Biochemist: The target is an acetyltransferase from Paraglaciecola, possibly just one domain of it, and the binder is a nanobody of 124 residues.

Target sequence: MPECYKTQVNAFYQLELNDLYAILCLRQDVFINEQQSIYKDIDNFDQSSLHVCIYCEAELVAYARVREAKVRALAKIERVVCTTSHRGKGLGVTLIRECLELIKHKYSGVDVMLSAQTVASEFYQQFGFRCQGLPYDDGGIEHIDMHLVK

Starting nanobody: QVQLVESVGGLVQPGDSLRLSCAASGPTYRIQVTAWFRQVPGKEREFVSHIDRNDRTKYADSVEGRFTISRDSAKRTVYLQMNTLAPEDTAAYYCAATKYNYPGMTKESDYDSWGQGTLVTVSS

Backbone model:
Amino acid sequence: MPECYKTQVNAFYQLELNDLYAILCLRQDVFINEQQSIYKDIDNFDQSSLHVCIYCEAELVAYARVREAKVRALAKIERVVCTTSHRGKGLGVTLIRECLELIKHKYSGVDVMLSAQTVASEFYQQFGFRCQGLPYDDGGIEHIDMHLVK
Amino acid sequence: QVQLVESVGGLVQPGDSLRLSCAASGPTYRIQVTAWFRQVPGKEREFVSHIDRNDRTKYADSVEGRFTISRDSAKRTVYLQMNTLAPEDTAAYYCAATKYNYPGMTKESDYDSWGQGTLVTVSS
């Protein structure tokens, strides 16, 4: 990753308040404002999640959260987002690689899944994710579950 | 990638103080938590203390009140000030670092970079 981009990974209670605010702003700006996706973004899973943040200088430019699903030995990557002005620069690839490395470190041996917008499913396939099940609506945007094949 | 080098330890008397340093090199911007562990031969490495980038600290019960961890980001160095040393503090002391910051972080497996260790001997 270019020297301007720096990744930080924190659990919820290790975030500074301004970092948490920036995370919520970025998610709102992209999912709700840009994509016009109406859903409950603040869903009470942030407190149990690890927050993967990419900064350029002081600006949060890409983000995802990682958590373990309690029903199965399963890790989820969620809320994958990149600010408009920094797209097309490989941040999406870097972000997913950082999430997978984190999962191997903290949740070794568990399966990995995400809920992808269907238009982005080919992006996730490059990391070994494969579609599973049928498409469904989430916040007015078509999604499909994807699982990492080992 | 990140490399960690501990200062030279030493032989001290009970009640003495000693300060260890851990100098980091390489992509140190990735370090979120730095820790000290110690190991008595034949035993597993034991958590001593850690510090994050916001100077939040944690100590093992056996050292709290006697040891202080601190950092100097300009020098890329973390320090362990050890006061009121006792023979049970005799061990090899290891610096460790990781790019993750989550609750606990007291297990050897939580850290992905390690120094070579330095011996501290408190005579009996």
């Amino acid at each position: 990753m270019p020297e301007c981009y720096k990744t930080q990974v924190n659990a919820f209670y290790q975030l500074e308040l301004n970092d948490l605010y920036a995370i919520l702003c970025l998610r709102q700006d992209v999912f709700i404002n840009e994509q016009q996706s109406i859903y409950k973004d603040i869903d009470n899973f942030d407190q149990s999640s690890l927050h993967v943040c990419i900064y350029c200088e002081a600006e949060l430019v890409a983000y995802a959260r990682v958590r373990e699903a309690k029903v199965r030995a399963l890790a989820k990557i969620e809320r994958v987002v990149c600010t408009t002005s920094h797209r097309g620069k490989g941040l999406g690839v870097t972000l997913i690689r950082e999430c997978l490395e984190l999962i191997k470190h903290k949740y070794s041996g568990v399966d990995v899944m995400l809920s992808a917008q269907t238009v982005a499913s080919e992006f996730y396939q490059q990391f070994g994710f494969r579609c599973q099940g049928l498409p469904y609506d989430d916040g007015g945007i078509e999604h499909i579950d994807m699982h990492l094949v080992k | 990638q990140v490399q960690l080098v501990e200062s030279v330890g030493g032989l001290v008397q009970p009640g003495d103080s000693l300060r260890l340093s851990c100098a980091a090199s390489g992509p140190t911007y990735r370090i979120q938590v730095t820790a000290w562990f110690r190991q008595v031969p034949g035993k597993e490495r034991e958590f001593v203390s850690h510090i994050d980038r916001n100077d939040r600290t944690k100590y093992a019960d056996s050292v709290e009140g006697r040891f202080t961890i601190s950092r100097d980001s300009a020098k890329r160095t973390v320090y362990l000030q050890m006061n009121t040393l006792a023979p049970e503090d005799t061990a090899a002391y290891y610096c460790a670092a990781t790019k993750y910051n989550y609750p606990g972080m007291t297990k050897e497996s939580d850290y992905d970079s390690w120094g070579q260790g330095t011996l501290v001997t408190v005579s009996s």

Where is the site?

Structural biologist: It spans the target's strand residues T7 to A11 and L50, helical residues Y13, Q14, E98, E101, L102, H105 and K106, and loop residue E16. Numbering is sequential along each chain, not by an antibody scheme. Every structure and binding effect here is computed, not measured.

Biochemist: Trial 1 changes CDR2: N to K at position 54 and R to G at position 56. N54 hydrogen-bonds to the target's E16, while R56 forms a salt bridge with E16 and bonds to the Q14 backbone. Is the binder predicted to become less effective?

Structural biologist: Yes, far less, with no reliable docking. Glycine cannot replace arginine's reach or charge, though either substitution could be responsible.

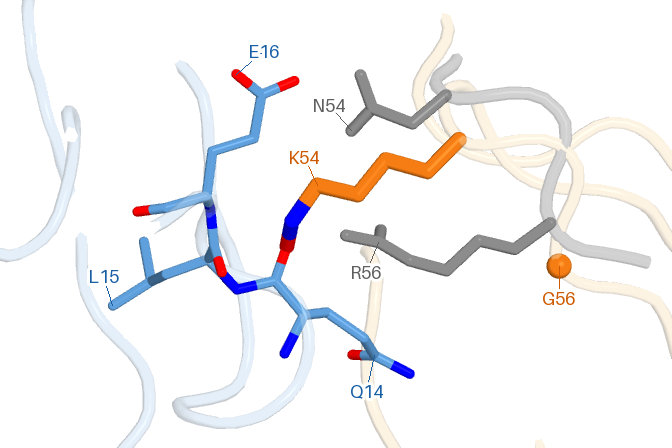
Substitutions at 54 and 56 near the target's Q14 and E16, with old side chains gray, new ones orange and target residues blue. In every panel, a dashed line is a polar contact in that particular model; the description keeps to bonds found in a majority of the models.

Biochemist: Trial 2 is S to T at position 109, in CDR3, where serine grazes the target's H105. Is it predicted to be stronger or weaker than the incumbent, our best design so far?

Structural biologist: Neither, about on par, so serine stays. Threonine also just grazes H105, and the binder's R56 loses its bond to Q14 at no evident cost.

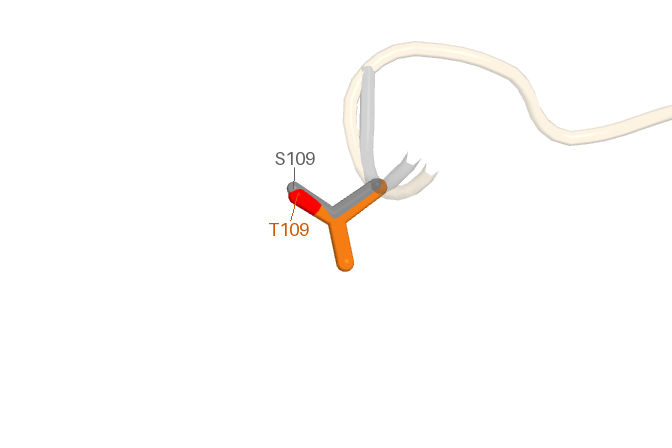
S to T at position 109, with no target residue close enough to draw.

Biochemist: Trial 3 is Y to S at position 111, a CDR3 tyrosine that only brushes the target's H105. Is predicted binding gained or reduced?

Structural biologist: Greatly reduced, with no credible pose. So faint a contact doesn't explain that; perhaps the ring supports the loop's shape.

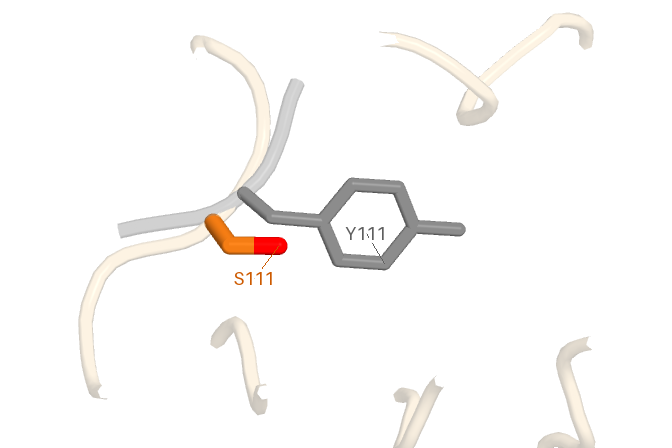
Y to S at position 111, with no target residue within drawing range.

Biochemist: Trial 4 pairs K to T at position 99 with Y to F at position 102, both in CDR3. K99 forms salt bridges with the target's E98 and E101. Y102 lies against its L50, H105 and K106, hydrogen-bonding to H105. Which is predicted to bind more tightly, variant or incumbent?

Structural biologist: The incumbent, by far; the variant cannot be placed with confidence. A positive charge and a hydroxyl vanish together, so their effects are inseparable here.

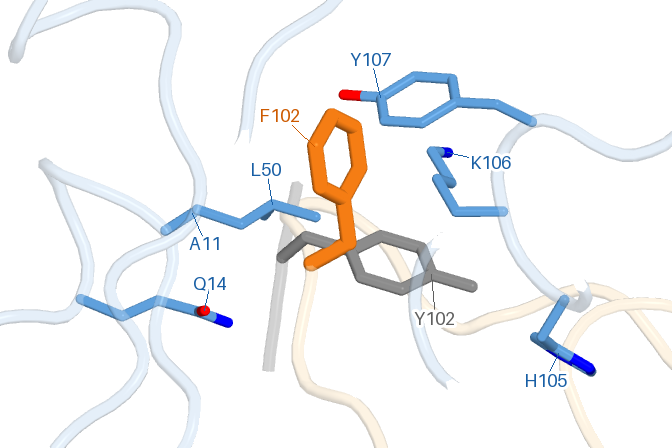
Y to F at position 102, with the target's L50, H105 and K106.

Biochemist: Trial 5 makes R to M at position 30, Y to G at 100, Y to L at 102 and S to Y at 109. R30, in CDR1, skims the target's E98, and S109 its H105. Y100 rests on the target's V9, L102 and H105, and Y102 on L50, H105 and K106. Would swapping improve our hit, as modelled?

Structural biologist: No, a severe setback, without a dependable pose. Removing both rings plausibly strips away hydrophobic packing, but no substitution is isolated.

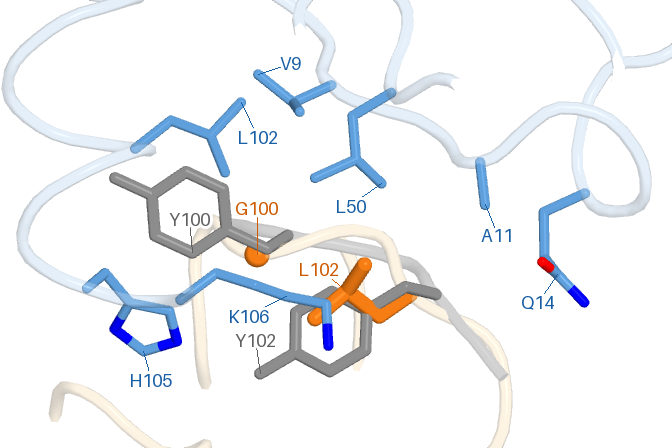
Y to G at 100 and Y to L at 102, laid onto the earlier pose near the target's V9, L50 and H105.

Biochemist: Trial 6 is Y to G at position 29 and D to L at position 112. Y29, in CDR1, leans on the target's K6; D112, in CDR3, has no lasting contact. How does predicted binding compare?

Structural biologist: It is tighter, and this becomes the incumbent. G29 makes no steady contact, L112 brushes the target's H105, and the binder's D110 loses its backbone bond to H105. Those contacts hardly explain the gain, though removing a negative charge near an acidic helix might help.

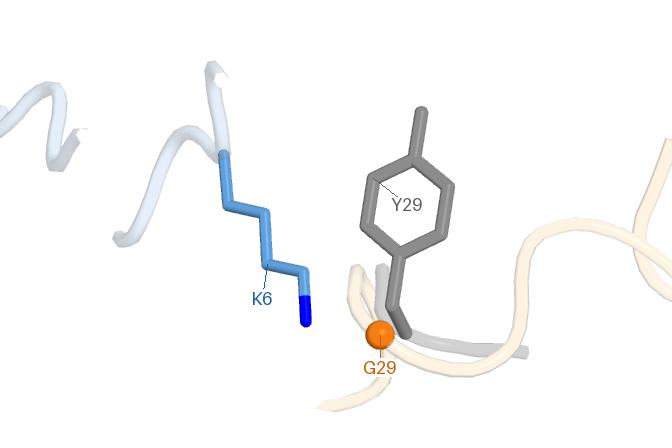
Y to G at position 29, beside the target's K6.

Biochemist: Trial 7 is Y to F at position 102 alone. That tyrosine now touches the target's H105 and K106 and hydrogen-bonds to H105. Does the substitution weaken predicted binding?

Structural biologist: No, it is about equally effective, and the incumbent stays. Phenylalanine meets the target's L50, L102 and K106, while the binder's P103 settles against Q14. The hydroxyl appears dispensable, casting suspicion on position 99 in trial 4, although the background differs.

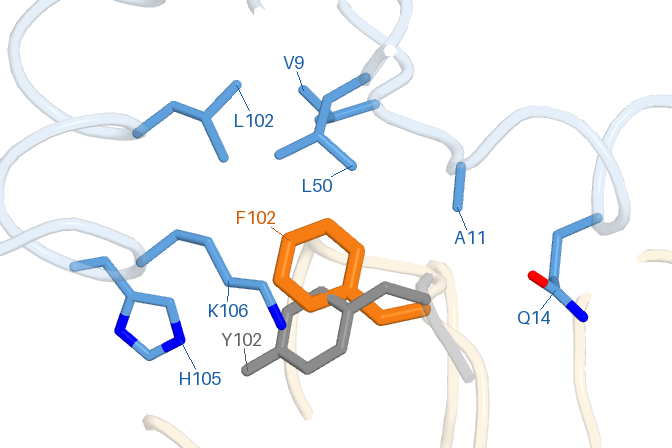
Y to F at position 102, among the target's L50, L102, H105 and K106.

Biochemist: Trial 8 combines N to K at position 54, Y to F at 102, P to E at 103 and S to K at 109. On the target, N54 bonds to E16, Y102 contacts H105 and K106, P103 skims A11 and Q14, and S109 skims H105. Stronger or weaker in the prediction?

Structural biologist: Stronger, and all four carry forward. K54 lies against the target's E16, F102 against its L50, L102, H105 and K106, and E103 against Y13; K109 only grazes H105. The binder's L112 now packs against H105, while Q32 leaves the target's Q8. Broader packing may help, but the credit cannot be divided. Since K54 is tolerated here, losing R56 looks the likelier problem in trial 1.

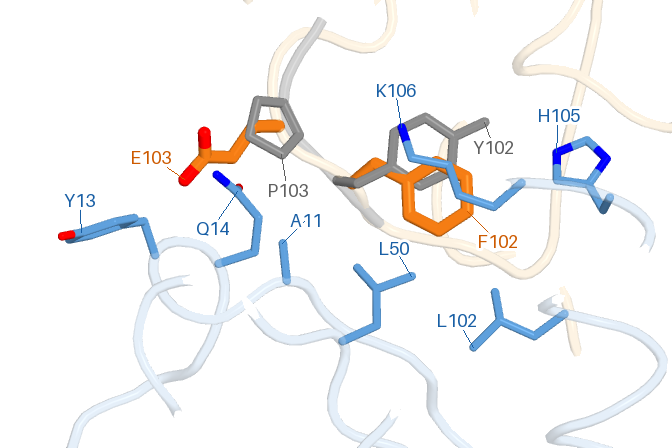
Y to F at 102 and P to E at 103, with the target's Y13, L50 and H105.

Biochemist: Trial 9 is K to F at position 54 and R to Q at position 56. K54 rests on the target's E16, and R56 bonds to its Q14 backbone. Is computed binding gained or reduced?

Structural biologist: Sharply reduced. F54 still meets E16, but Q56 holds no contact, and a new bond from the binder's N101 to the target's N10 doesn't compensate. Losing both positive charges beside a glutamate probably hurts.

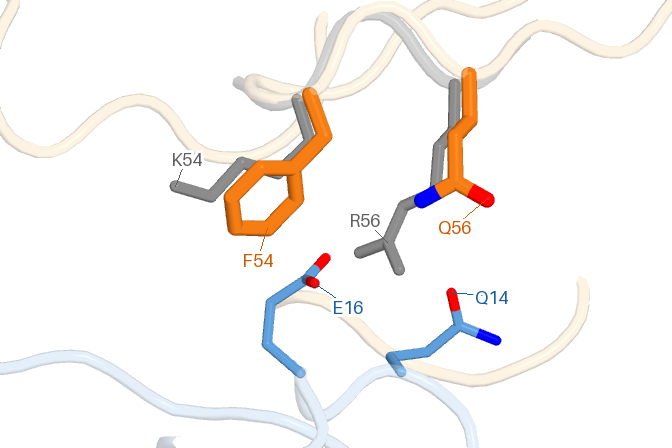
K to F at 54 and R to Q at 56, near the target's Q14 and E16.

Biochemist: Trial 10 makes K to V at position 54 and R to V at position 56, the same residues facing the target's E16 and Q14. Which design is modelled as tighter?

Structural biologist: The incumbent, by a wide margin. V54 scarcely reaches E16 and V56 makes no lasting contact, though the bond to N10 reappears. Short, nonpolar side chains seem ill suited to this polar patch.

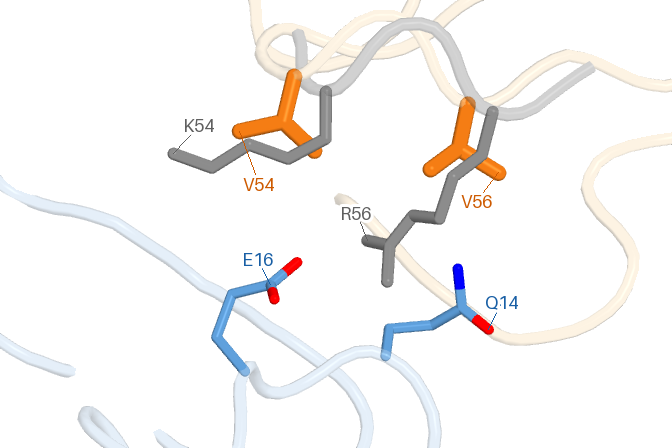
Valines at 54 and 56, near the target's Q14 and E16.

Biochemist: Trial 11 is R to L at position 30, F to M at 102, K to L at 109 and L to R at 112. R30 now forms a salt bridge with the target's E98, F102 covers its L50, L102, H105 and K106, K109 grazes H105, and L112 rests on H105. Is the swap a predicted improvement?

Structural biologist: No, a large setback. L30 loses the bridge, M102 keeps only L50 and K106, and L109 still grazes H105. R112 retains H105 and adds a bridge to the target's E101. The binder's Q32 regains Q8, but E103 leaves Y13. The lost ring and E98 bridge are both plausible causes.

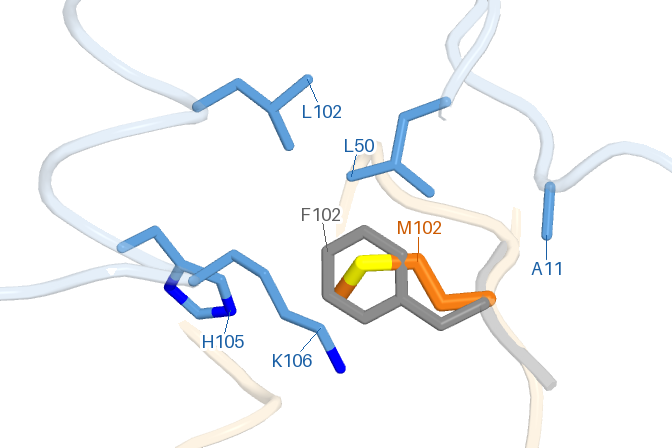
F to M at position 102, with the target's L50, L102, H105 and K106.

Biochemist: Trial 12 is N to T at position 101, in CDR3. N101 pairs backbone to backbone with the target's V9 and A11 and touches N10 and Q14. How does the variant bind in the model?

Structural biologist: More weakly. Threonine keeps those contacts, and the binder's K109 gains a backbone bond to H105, but K54, R56 and E103 lose their hold on the target's E16, Q14 and Y13, respectively. The branched side chain may shift how the nanobody sits.

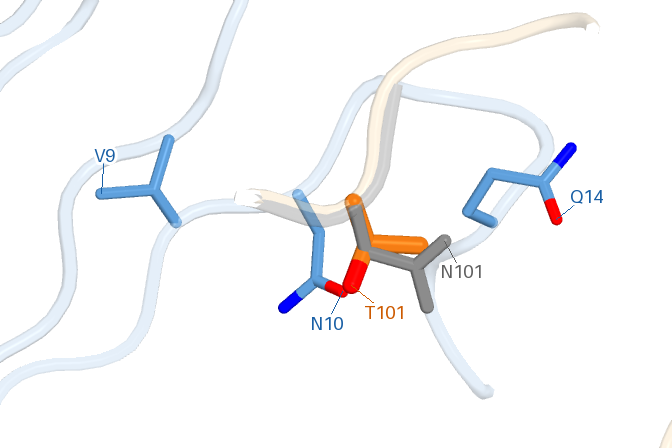
N to T at position 101, beside the target's V9, N10 and Q14.

Biochemist: Trial 13 is I to L at position 31, a CDR1 residue with no stable target contact. Is the binder predicted to be less effective?

Structural biologist: No, more effective, making this the incumbent. Leucine makes no steady contact either, but neighbouring R30 now lies against the target's T7 and bonds to its backbone, while the binder's K99 loses its bridge to E98. The benefit is presumably indirect, through the loop's shape.

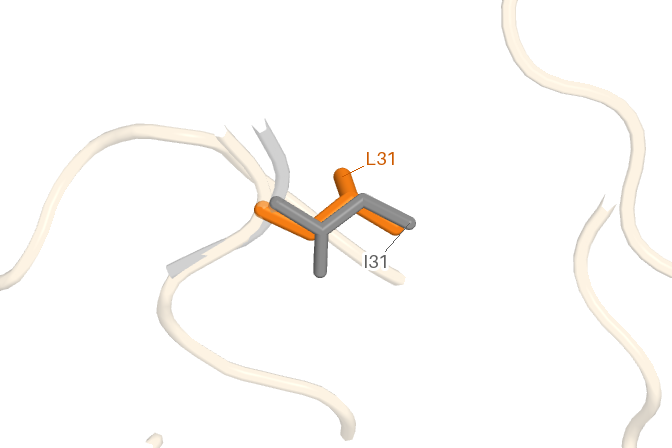
I to L at position 31, with no target residue near enough to show.

Biochemist: Trial 14 is R to D at position 56. The arginine bonds to the target's Q14 backbone and forms a salt bridge with E16. Is the prediction stronger or weaker?

Structural biologist: Weaker. Aspartate makes no lasting contact, although the binder's K54 takes up a bridge to E16 and N101 bonds to N10. This isolates position 56: a short acid cannot donate arginine's hydrogen bond and probably repels E16.

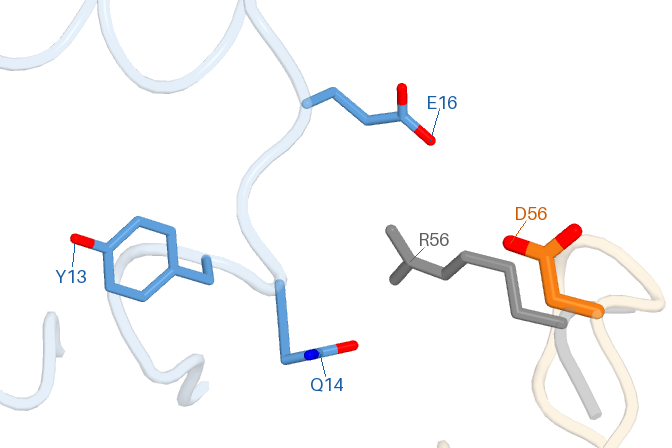
R to D at position 56, near the target's Y13, Q14 and E16.

Biochemist: Trial 15 makes R to Y at position 56, N to R at 101, F to N at 102 and D to Y at 110. R56 holds the target's Q14 and E16, N101 pairs with V9 and A11, F102 covers the patch around L50, and D110 skims H105. Is modelled binding gained or reduced?

Structural biologist: Heavily reduced, with no trustworthy pose. Several anchoring residues change at once, so the blame cannot be assigned.

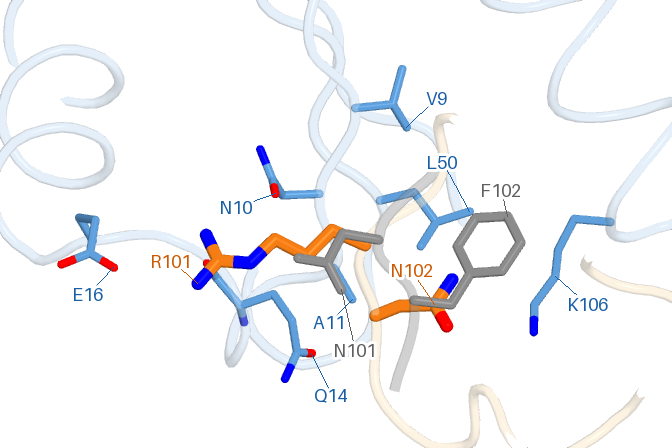
N to R at 101 and F to N at 102, laid onto the earlier pose near the target's V9, A11 and L50.

Biochemist: Trial 16 is Q to Y at position 32 and F to Q at position 102. Q32, in CDR1, hydrogen-bonds to the target's V9 backbone, and F102 covers its L50, L102, H105 and K106. Which design should bind more tightly by prediction?

Structural biologist: The incumbent, by a long way; the variant's placement is uncertain. Tyrosine may crowd the strand, or glutamine may be too polar for the leucines.

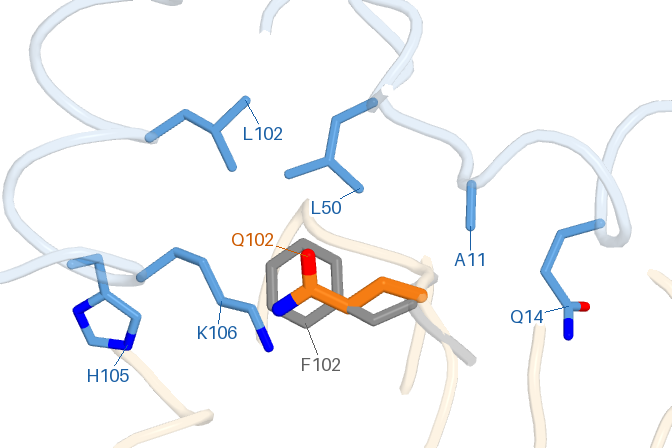
F to Q at position 102, with the target's L50, L102, H105 and K106.

Biochemist: Trial 17 is K to N at position 54, F to W at 102, E to N at 103 and Y to L at 111. K54 touches the target's E16, F102 the L50 patch and E103 Y13; Y111 has no steady contact. Would swapping improve predicted binding?

Structural biologist: No, it is a major setback, with no convincing pose. Tryptophan may be too bulky, but losing Y111 could suffice, as it did with serine in trial 3.

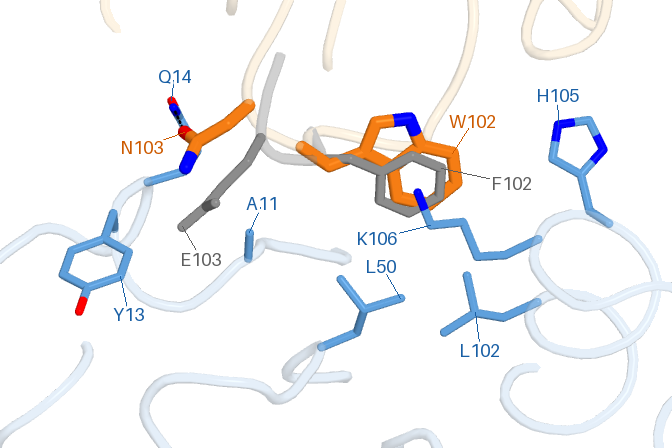
F to W at 102 and E to N at 103, near the target's Y13, L50 and H105.

Biochemist: Which design is best overall?

Structural biologist: The one from trial 13, which also carries the substitutions from trials 6 and 8. It is predicted to bind far better than the start, with a confidently modelled interface.

Its sequence: QVQLVESVGGLVQPGDSLRLSCAASGPTGRLQVTAWFRQVPGKEREFVSHIDRKDRTKYADSVEGRFTISRDSAKRTVYLQMNTLAPEDTAAYYCAATKYNFEGMTKEKDYLSWGQGTLVTVSS

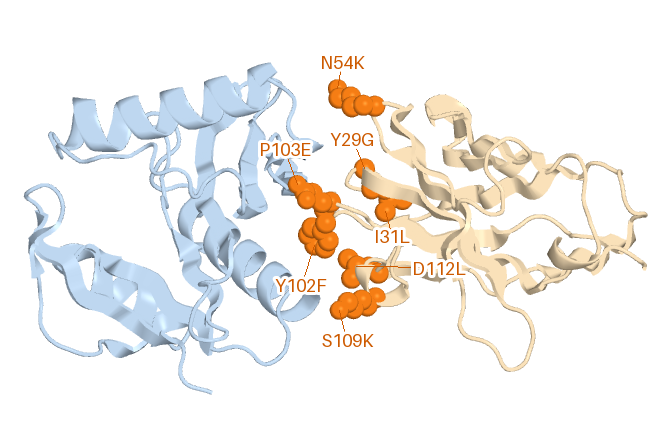
The final complex, with the target pale blue, the binder pale orange and side chains that differ from the start as orange spheres.

Biochemist: What does this target want from a binder?

Structural biologist: The predictions favor a CDR3 whose backbone pairs with the target's V9 and A11, with asparagine preferred over threonine at binder position 101. Aromatic rings flank it: tyrosine at 100, never changed alone, and phenylalanine or tyrosine at 102, covering the target's L50, L102, H105 and K106.

Around that core, they favor positive side chains facing the target's glutamates. R56 at E16 has the firmest support, while K54 at E16, R30 at E98 and K99 at E101 were only changed in combination. The binder's Q32 bonds to the V9 backbone, E103 meets Y13 and L112 meets H105, though their separate worth is unknown. Away from direct contact, L31 and Y111 seem to support the loops.

The predictions argue against an acid at 56, stripping both positive charges from 54 and 56, and shrinking Y111. Every variant with something other than phenylalanine or tyrosine at 102 also fared far worse, though always alongside other substitutions.